The target is an AraC family transcriptional regulator from Bacteroidales.

Target sequence: MDNGLTRDRTAEMIGTNRTYLSRVINEKTGMSFVNYLNSYRIEKALEILSDTDDDTPLKAIGPAVGFSSMSTFYKLFQEKVGMTPTKYRQKIIEISKNDNLTKSA

Starting nanobody, numbered sequentially along the chain: QVQLVESGGGLVQAGGSLRLSCAASGFTNYAMYMAWYRQAPGKEREWVAAIFMRFGTTRYADSVKGRFTISRDNAKNTVYLQMNSLKPEDTAVYYCNVKEIAPNGGILDYWGQGTQVTVSA

Computed backbone of the complex, before any changes:
């Protein structure tokens, strides 16, 4: 999925006009198109951050998933996920360390 | 309440194959990371493979790369471990493990009861 999608590009990709797309999204989710798009962008950021082999710098993740502002990215990530992107990546790394344990408690 | 049920273990000759399943229920949290561990008699429990259920990203211990494949069925909340080219060294109790990141940042950690895999020479 294209991470930089506007409403018009999303509608183009699925073969419908943007008024209809906005209506369907609102009916199915209760969200505005902008809120839905930002939720999708945060989901893509979670995917990058959840891959311990992906070393994309934190400063590059927001732009990569379609945010033009780092502060907007961090604010929305915290709002939707309940923690910062930094803390989330740290927790994923912590889980991965536990996966490599050779001694059990 | 999370429940984990492993199945698919058994006795197999070296070079053979087995498929393990771990069915999970009761998950309510945001990020779910499922793994297989194994423990041979007298040895420490060791990690084998893992999958991040939401995105399907997989990881493998070097000792099983190319022989084992972890996969998922999100509709059934089930993880599979396909074990090919089995060796006597793979003999162990295999445990299903789930880790979740809670909304407050805590890590929740759940274990199955284990299933025995025995590979005869």
């Amino acid at each position: 999925m294209d991470n930089g999608l506007t409403r018009d590009r999303t509608a183009e990709m699925i073969g419908t006009n943007r008024t209809y797309l906005s209506r369907v999204i609102n009916e199915k989710t209760g969200m505005s198109f902008v809120n839905y798009l930002n939720s999708y962008r945060i989901e893509k950021a979670l995917e990058i951050l959840s891959d311990t082999d992906d070393d994309t710098p934190l400063k590059a993740i927001g732009p990569a998933v379609g945010f033009s502002s780092m502060s907007t990215f961090y604010k929305l990530f915290q709002e939707k996920v309940g923690m910062t992107p930094t803390k989330y990546r740290q927790k994923i790394i912590e889980i991965s360390k536990n996966d490599n344990l050779t001694k059990s408690a | 309440q999370v429940q984990l049920v492993e199945s698919g273990g058994g006795l197999v000759q070296a070079g053979g194959s087995l498929r393990l399943s771990c069915a999970a229920s009761g998950f309510t949290n945001y990020a779910m990371y499922m793994a297989w561990y194994r423990q041979a008699p007298g040895k420490e429990r060791e990690w084998v493979a893992a999958i991040f259920m939401r995105f399907g990203t997989t990881r493998y211990a070097d000792s099983v790369k190319g022989r084992f494949t972890i996969s998922r069925d999100n509709a059934k909340n089930t993880v599979y471990l396909q074990m090919n080219s089995l060796k006597p060294e793979d003999t162990a109790v295999y445990y299903c493990n789930v880790k979740e990141i809670a909304p407050n940042g805590g890590i929740l950690d759940y274990w199955g009861q284990g299933t025995q895999v025995t590979v005869s020479a």

Every structure and binding outcome described here comes from computational prediction rather than measurement.

As a variant of the starting design, M53V is predicted to be a weaker binder of the target. The binder's M53, in CDR2, has no steady contact with the target, yet the valine mutant cannot be placed on it reliably. The contacts do not explain the loss, although a β-branched side chain might alter the conformation of the loop. The starting design remains the running best.

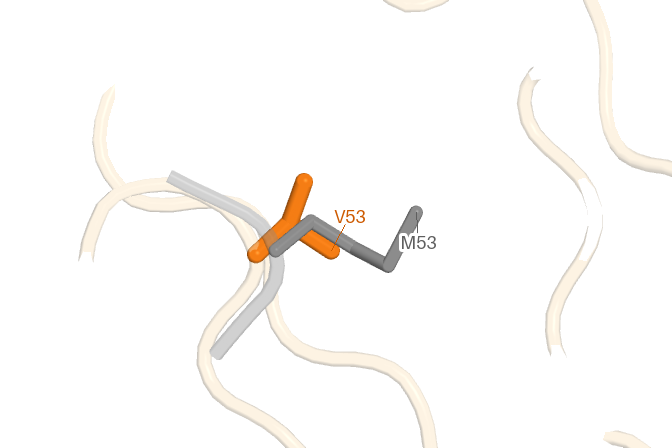
M53V is laid onto the earlier pose, with the old side chain in gray and the new in orange; target residues, blue in close-ups, are too distant to be drawn. The close-ups each come from a single predicted structure, whose polar contacts are dashed; the discussion ignores those that don't recur across predictions.

T57K, also within CDR2, favors binding in the model. The threonine only grazes target D51, whereas the lysine lies against it and forms salt bridges with both D51 and D53 of the target. A long, positively charged side chain plausibly suits this acidic loop, enough to offset the loss of binder Y37's packing and binder K99's salt bridge, both with target D99. T57K is carried forward.

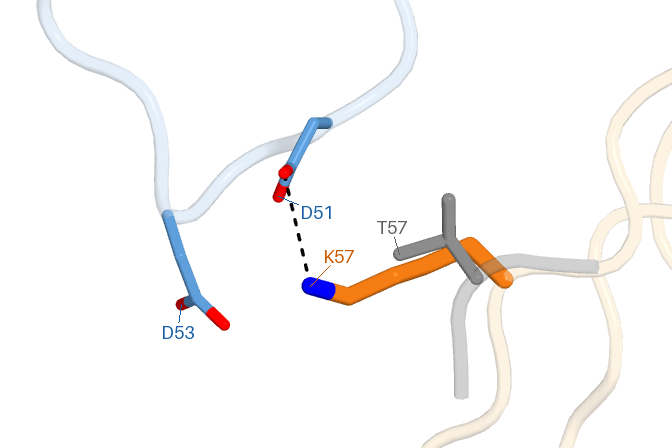
T57K is shown with target D51 and D53.

Y33G is expected to weaken binding greatly. In CDR1, Y33 rests against target I95 and D99 and hydrogen bonds to the aspartate. Glycine supplies neither the ring nor the hydroxyl, and no dependable binding mode emerges. This target helix appears to need a substantial side chain opposite it, and the tyrosine stays.

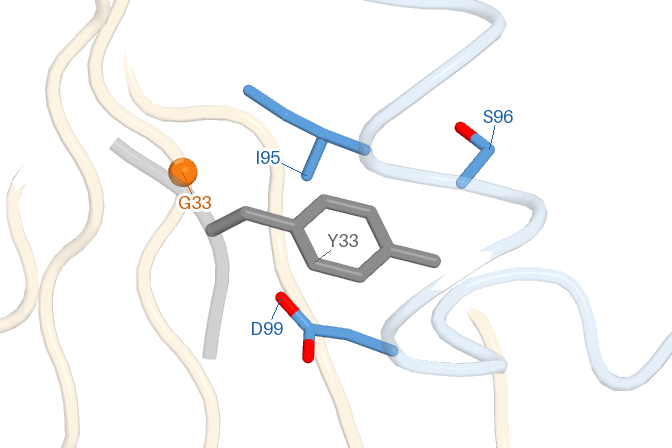
Y33G is shown with target I95, S96 and D99.

In terms of predicted binding, the M32L mutant is impaired. The binder's M32, in CDR1, makes no persistent target contact in the running best, so no lost interaction accounts for the uncertain placement of the mutant. Branched leucine may fit less easily than flexible methionine, and the mutation is dropped.

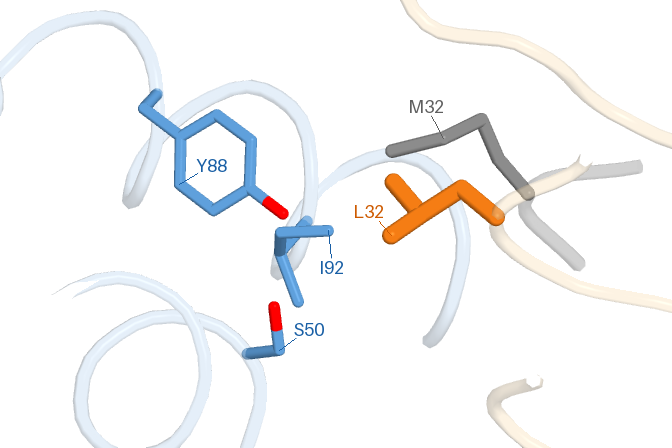
M32L is shown with target S50, Y88 and I92.

With F52P/R54F/F55R in place, predicted binding falls. In the running best's CDR2, F52 touches target S50 and I92, R54 forms a salt bridge with target E43, and F55 covers target E43, L46, E47 and S50. The mutant removes one ring and exchanges the neighboring charged and aromatic residues, leaving no well-defined complex. The loss cannot be assigned to any one mutation, and none is kept.

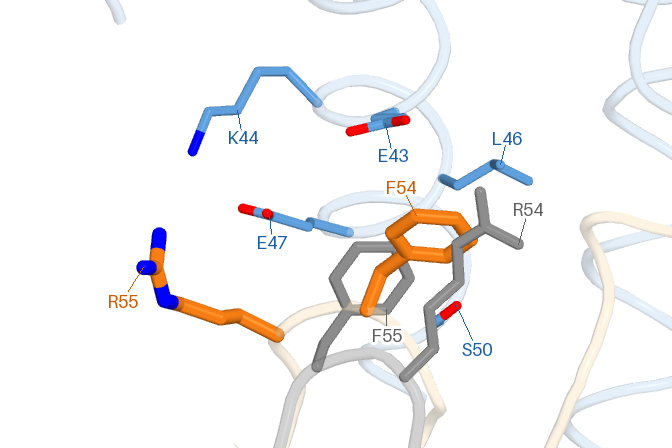
R54F and F55R are shown with target E43, K44, L46, E47 and S50.

According to the predictions, I101W/G105Y/I107Y appears to compromise binding severely. In CDR3, I101 ordinarily contacts target M83, K91 and I92, the G105 backbone hydrogen bonds to target K91, and I107 lies against target E94 and I95. With aromatic residues at all three positions, the binder finds no convincing orientation. Crowding or the loss of glycine's backbone freedom could be responsible, and the running best stands.

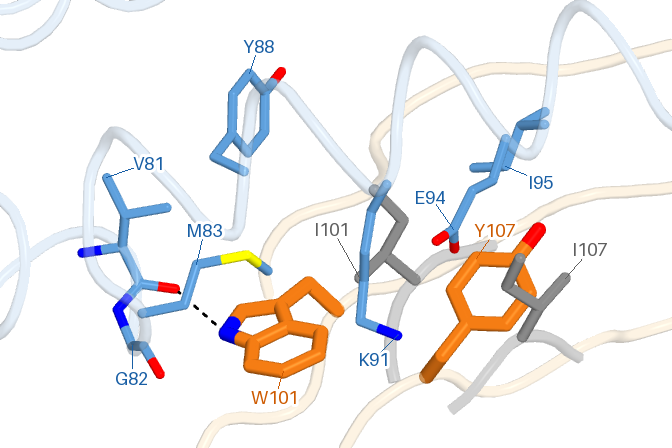
I101W and I107Y are shown with target residues including M83, Y88, K91, E94 and I95.

As a variant of the running best, which now carries T57K, M53V is again a weaker binder in the model. As before, the methionine has no lasting target contact and the valine mutant has no reliable pose. The salt bridges from binder K57 evidently do not make this mutation tolerable, and M53 is retained.

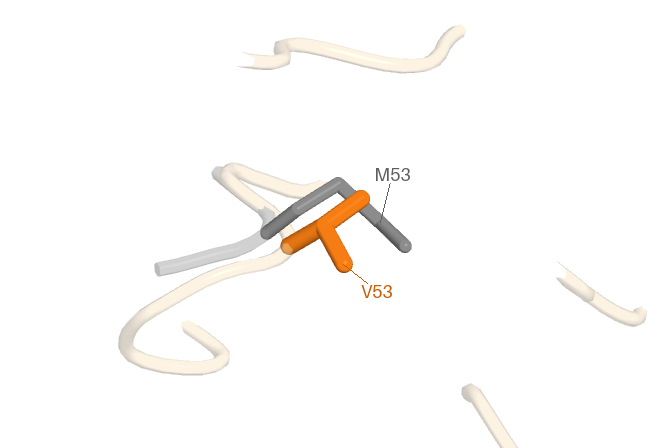
M53V is laid onto the earlier pose, with no target residue near enough to be drawn.

Y30R/R54P/F55S, spanning CDR1 and CDR2, is computed to favor binding. R30 reaches target L46, where the tyrosine had no steady contact. P54 gives up the salt bridge to target E43 and sits against target L46 and S50. S55 replaces broad aromatic packing with contacts to target S50 and D51, including hydrogen bonds to S50 that involve the backbones of both chains. Binder F52 meanwhile leaves target S50 and gains T52 and S96. Smaller residues may let CDR2 approach the end of the target helix more closely, but the individual contributions are unresolved. All three mutations are carried forward.

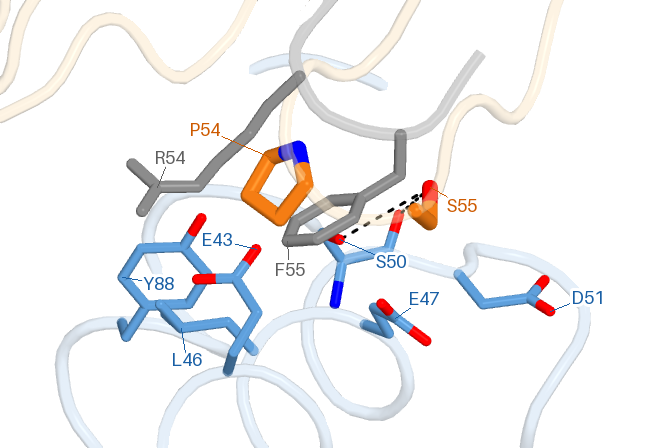
R54P and F55S are shown with target E43, L46, E47, S50, D51 and Y88.

R59L is expected to weaken binding sharply. This CDR2 arginine hydrogen bonds to the backbone of target S96 and forms a salt bridge with target D99. A leucine side chain can do neither, and the mutant cannot be positioned with confidence. These polar interactions probably help anchor the binder, and R59 stays.

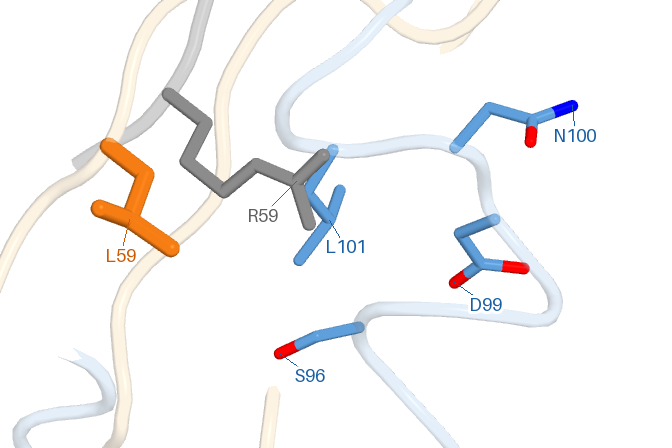
R59L is shown with target S96, D99, N100 and L101.

In modelled binding, the M32D/K99V/G105Y mutant is heavily impaired. By this stage, binder M32 packs against target K91, I92 and I95, while in CDR3, K99 touches target I95 and the G105 backbone bonds to target K91. The mutant yields no trustworthy complex. A carboxylate beside two isoleucines is likely to be costly, although either CDR3 mutation could also be to blame. The set is discarded.

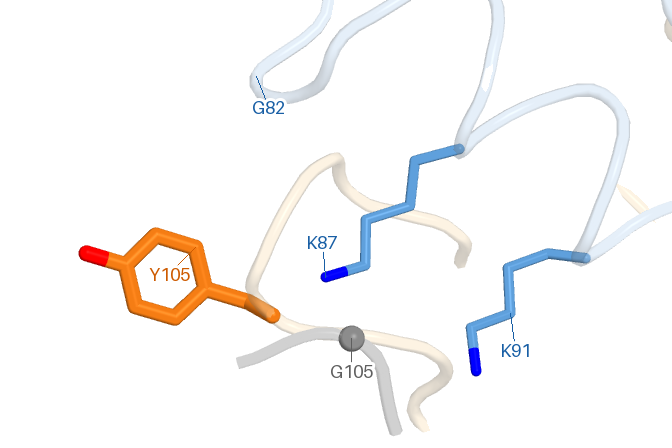
G105Y is laid onto the earlier pose beside target G82, K87 and K91.

With F52P in place, predicted binding rises. The phenylalanine contacts target T52, I92, I95 and S96, whereas the proline touches only target S50, and the binder shifts. In CDR1, R30 gains a hydrogen bond to the backbone of target E79, and A31 meets target M83 and Y88, while in CDR2, S55 loses part of its hold on target S50 and its packing against D51. The benefit may therefore come from the altered pose. F52P, earlier part of an unfavorable combination on a different background, enters the running best.

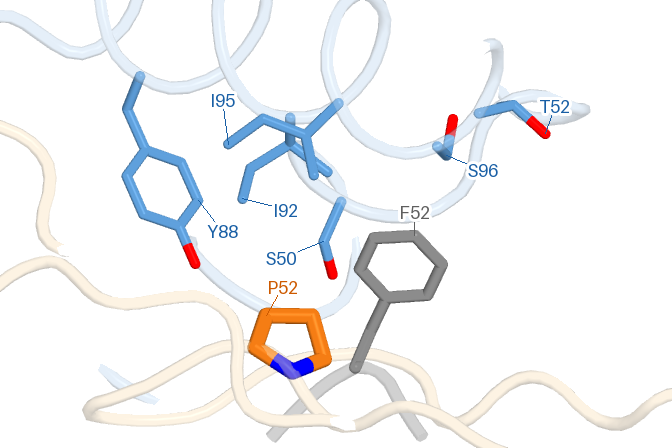
F52P is shown with target S50, T52, Y88, I92, I95 and S96.

In the predictions, Y33R/P52F/A102G appears to boost binding. R33 keeps the tyrosine's contact with target I95 and replaces its hydrogen bond to target D99 with a salt bridge. The restored F52 again covers target T52, I92, I95 and S96, and G102, in CDR3, loses the alanine's marginal contact with target M83. The pose shifts once more, giving up the new contacts of binder R30 and A31 as M32 settles against target Y88, I92 and I95. Charge pairing and renewed hydrophobic packing may both contribute, but neither is isolated. All three mutations are kept.

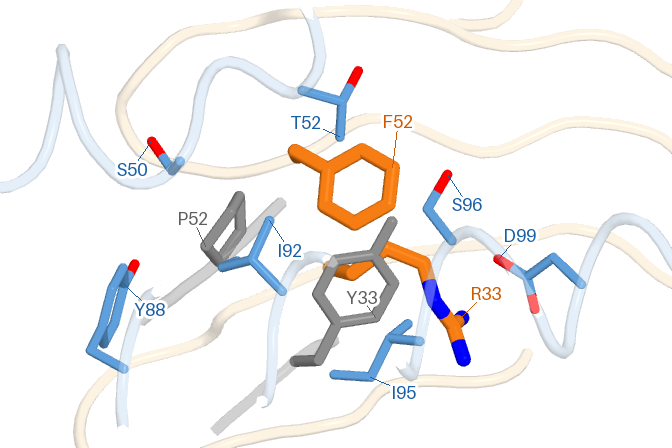
Y33R and P52F are shown with target S50, T52, Y88, I92, I95, S96 and D99.

Relative to the running best, K99Y/I101Y/I107Y is predicted to be a weaker binder. Within CDR3, Y99 retains target I95 and adds packing and a hydrogen bond to target K91. Y101 adds target V81 to M83 and Y88, and Y107 extends from target K91 to M83 and K87. These broader contacts do not explain the decline, which might reflect strain from accommodating three rings. The tyrosines are not adopted.

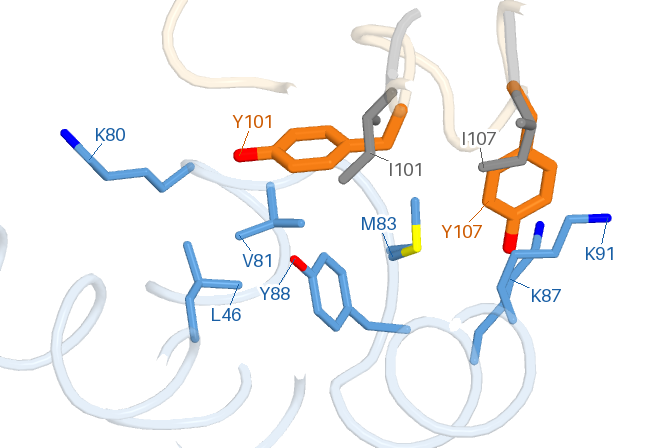
I101Y and I107Y are shown with target residues including V81, M83, K87, Y88 and K91.

F52L, within CDR2, disfavors binding in the model. Leucine keeps the contact with target I92 but does not reach T52, I95 or S96. Binder M53 also loses its backbone hydrogen bonds to target S50 and Y88, and framework W47 leaves target N100. New contacts from binder P54 to target S50 and binder K57 to target D51 apparently do not compensate. In this pose the ring seems better able to span the target's loop and helix, and F52 stays.

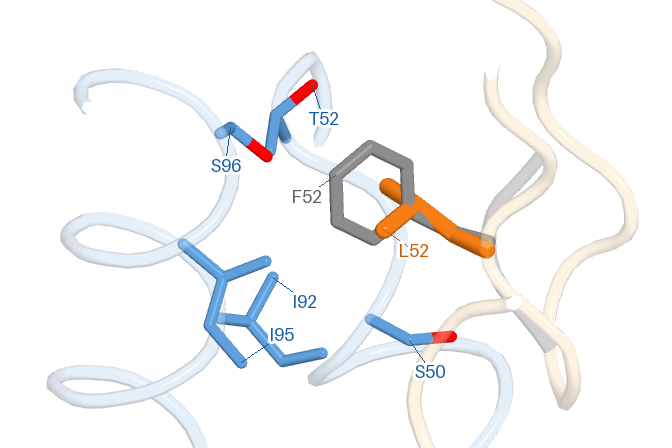
F52L is shown with target S50, T52, I92, I95 and S96.

R33Y/M53L/P54Q is expected to weaken binding. Y33 offers target D99 a hydrogen bond in place of a salt bridge, L53 lacks the backbone bonds to target S50 and Y88, and Q54 touches target L46 but no longer E47. Binder Y37 and S55 also lose contacts, although K57 gains a salt bridge with target D51. A loosened polar network is a plausible cause, though no single mutation can be blamed, and the running best is unchanged.

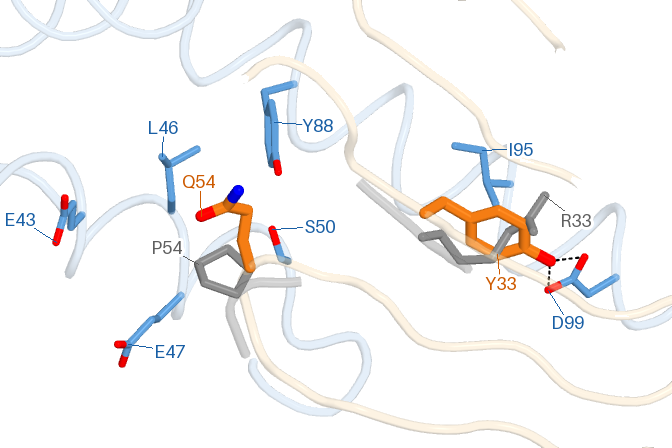
R33Y and P54Q are shown with target E43, L46, E47, S50, Y88, I95 and D99.

In computed binding, the K99R mutant is greatly impaired. Arginine preserves both the charge and the contact with target I95, but adds a hydrogen bond to the backbone of target K97, and the binder moves. Its R33 and W47 now meet target N98 and its A31 meets target Y88, while its M32 comes away from target Y88, I92 and I95. This conservative mutation may thus trade away valuable hydrophobic packing, and the lysine is retained.

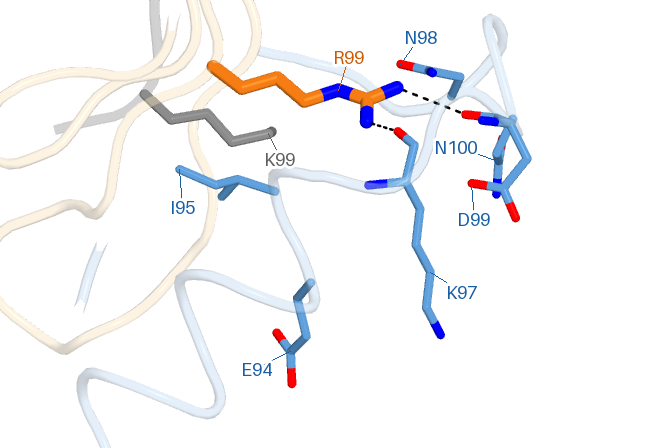
K99R is shown with target E94, I95, K97, N98, D99 and N100.

With I101V in place, predicted binding stays about level. Valine maintains the isoleucine's contacts with target M83 and Y88 and adds V81 and G82. Either aliphatic side chain appears adequate for this largely nonpolar patch, and the running best keeps I101.

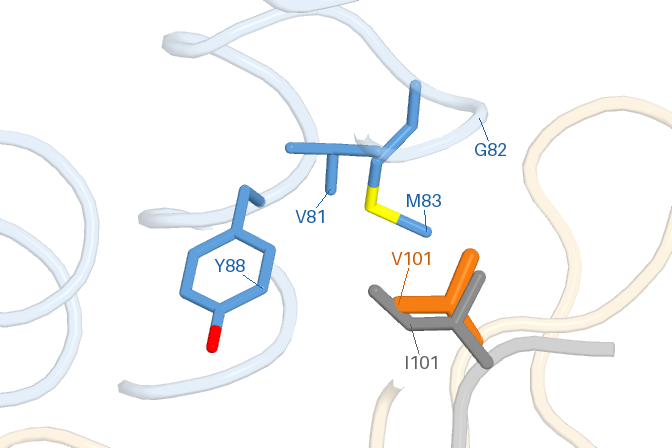
I101V is shown with target V81, G82, M83 and Y88.

As modelled, P54W/S55E/K99S appears to compromise binding severely. In the running best, P54 lies against target L46 and E47, S55 hydrogen bonds to target S50 between E47 and D51, and K99 touches target I95. The mutant has no credible placement. Tryptophan may crowd the helix, glutamate may be repelled by the acidic residues, and serine may fall short of the isoleucine, but these effects cannot be separated. None of the mutations is retained.

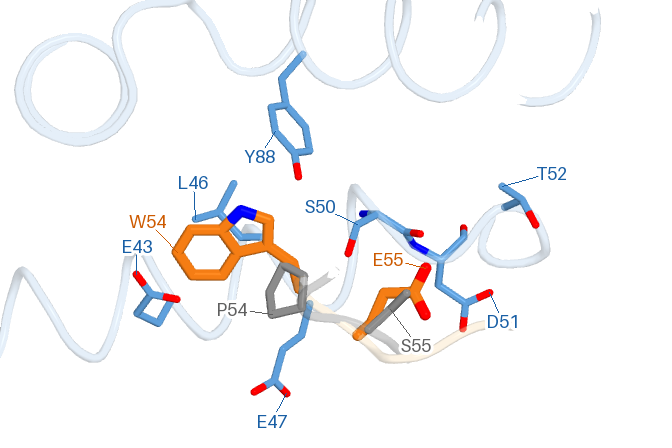
P54W and S55E are laid onto the earlier pose near target residues including L46, E47, S50 and D51.

As a variant of the running best, P54L/S55N/I101E is predicted to be a much weaker binder. Larger side chains replace the proline against target L46 and E47 and the serine bonded to target S50, and a charge replaces the isoleucine against target M83 and Y88. No reliable complex results, perhaps because CDR2 loses its close fit, because the glutamate is costly to bury, or both. The mutant is set aside.

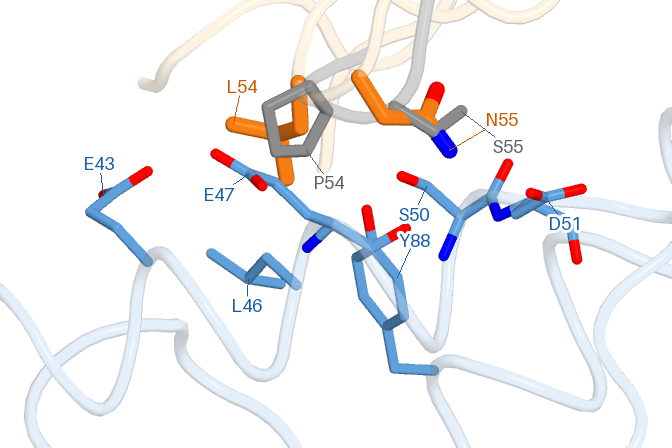
P54L and S55N are laid onto the earlier pose near target E43, L46, E47, S50, D51 and Y88.

The best design overall carries Y30R/Y33R/R54P/F55S/T57K/A102G. It is predicted to bind far better than the starting nanobody, and its interface is modelled with confidence.

Final sequence: QVQLVESGGGLVQAGGSLRLSCAASGFTNRAMRMAWYRQAPGKEREWVAAIFMPSGKTRYADSVKGRFTISRDNAKNTVYLQMNSLKPEDTAVYYCNVKEIGPNGGILDYWGQGTQVTVSA

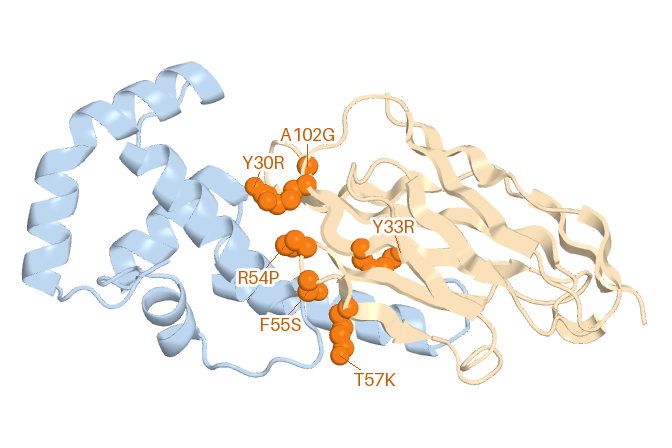
The final complex is shown with the target in pale blue, the binder in pale orange, and side chains that differ from the start as orange spheres.

The predictions favor a binder that combines a hydrophobic center with positive charges facing the target's acidic residues. On the binder, K57 pairs with the target's D51 and D53 loop, R33 with target D99, and R30 with target E43, although only K57 shows its benefit as a single mutation. Binder R59 supplies a hydrogen bond to target S96, and framework Y37 and W47 support the same helix around target D99. At the center, the favored binder residues are methionine at 32 and, in the final pose, phenylalanine at 52, both against target I92 and I95. Lysine is preferred at binder position 99, and either isoleucine or valine serves at 101. In CDR2, methionine at 53 followed by the compact P54 and S55 accompanies close hydrogen bonding around target S50.

The predictions disfavor removing the side chain at binder position 33 or replacing R59 with leucine, and even the conservative M32L, M53V and K99R fare poorly. Combinations that load CDR3 with aromatic residues, or that place acidic residues at binder positions 32, 55 or 101, are also best avoided, with the caution that those mutations are seen only in groups.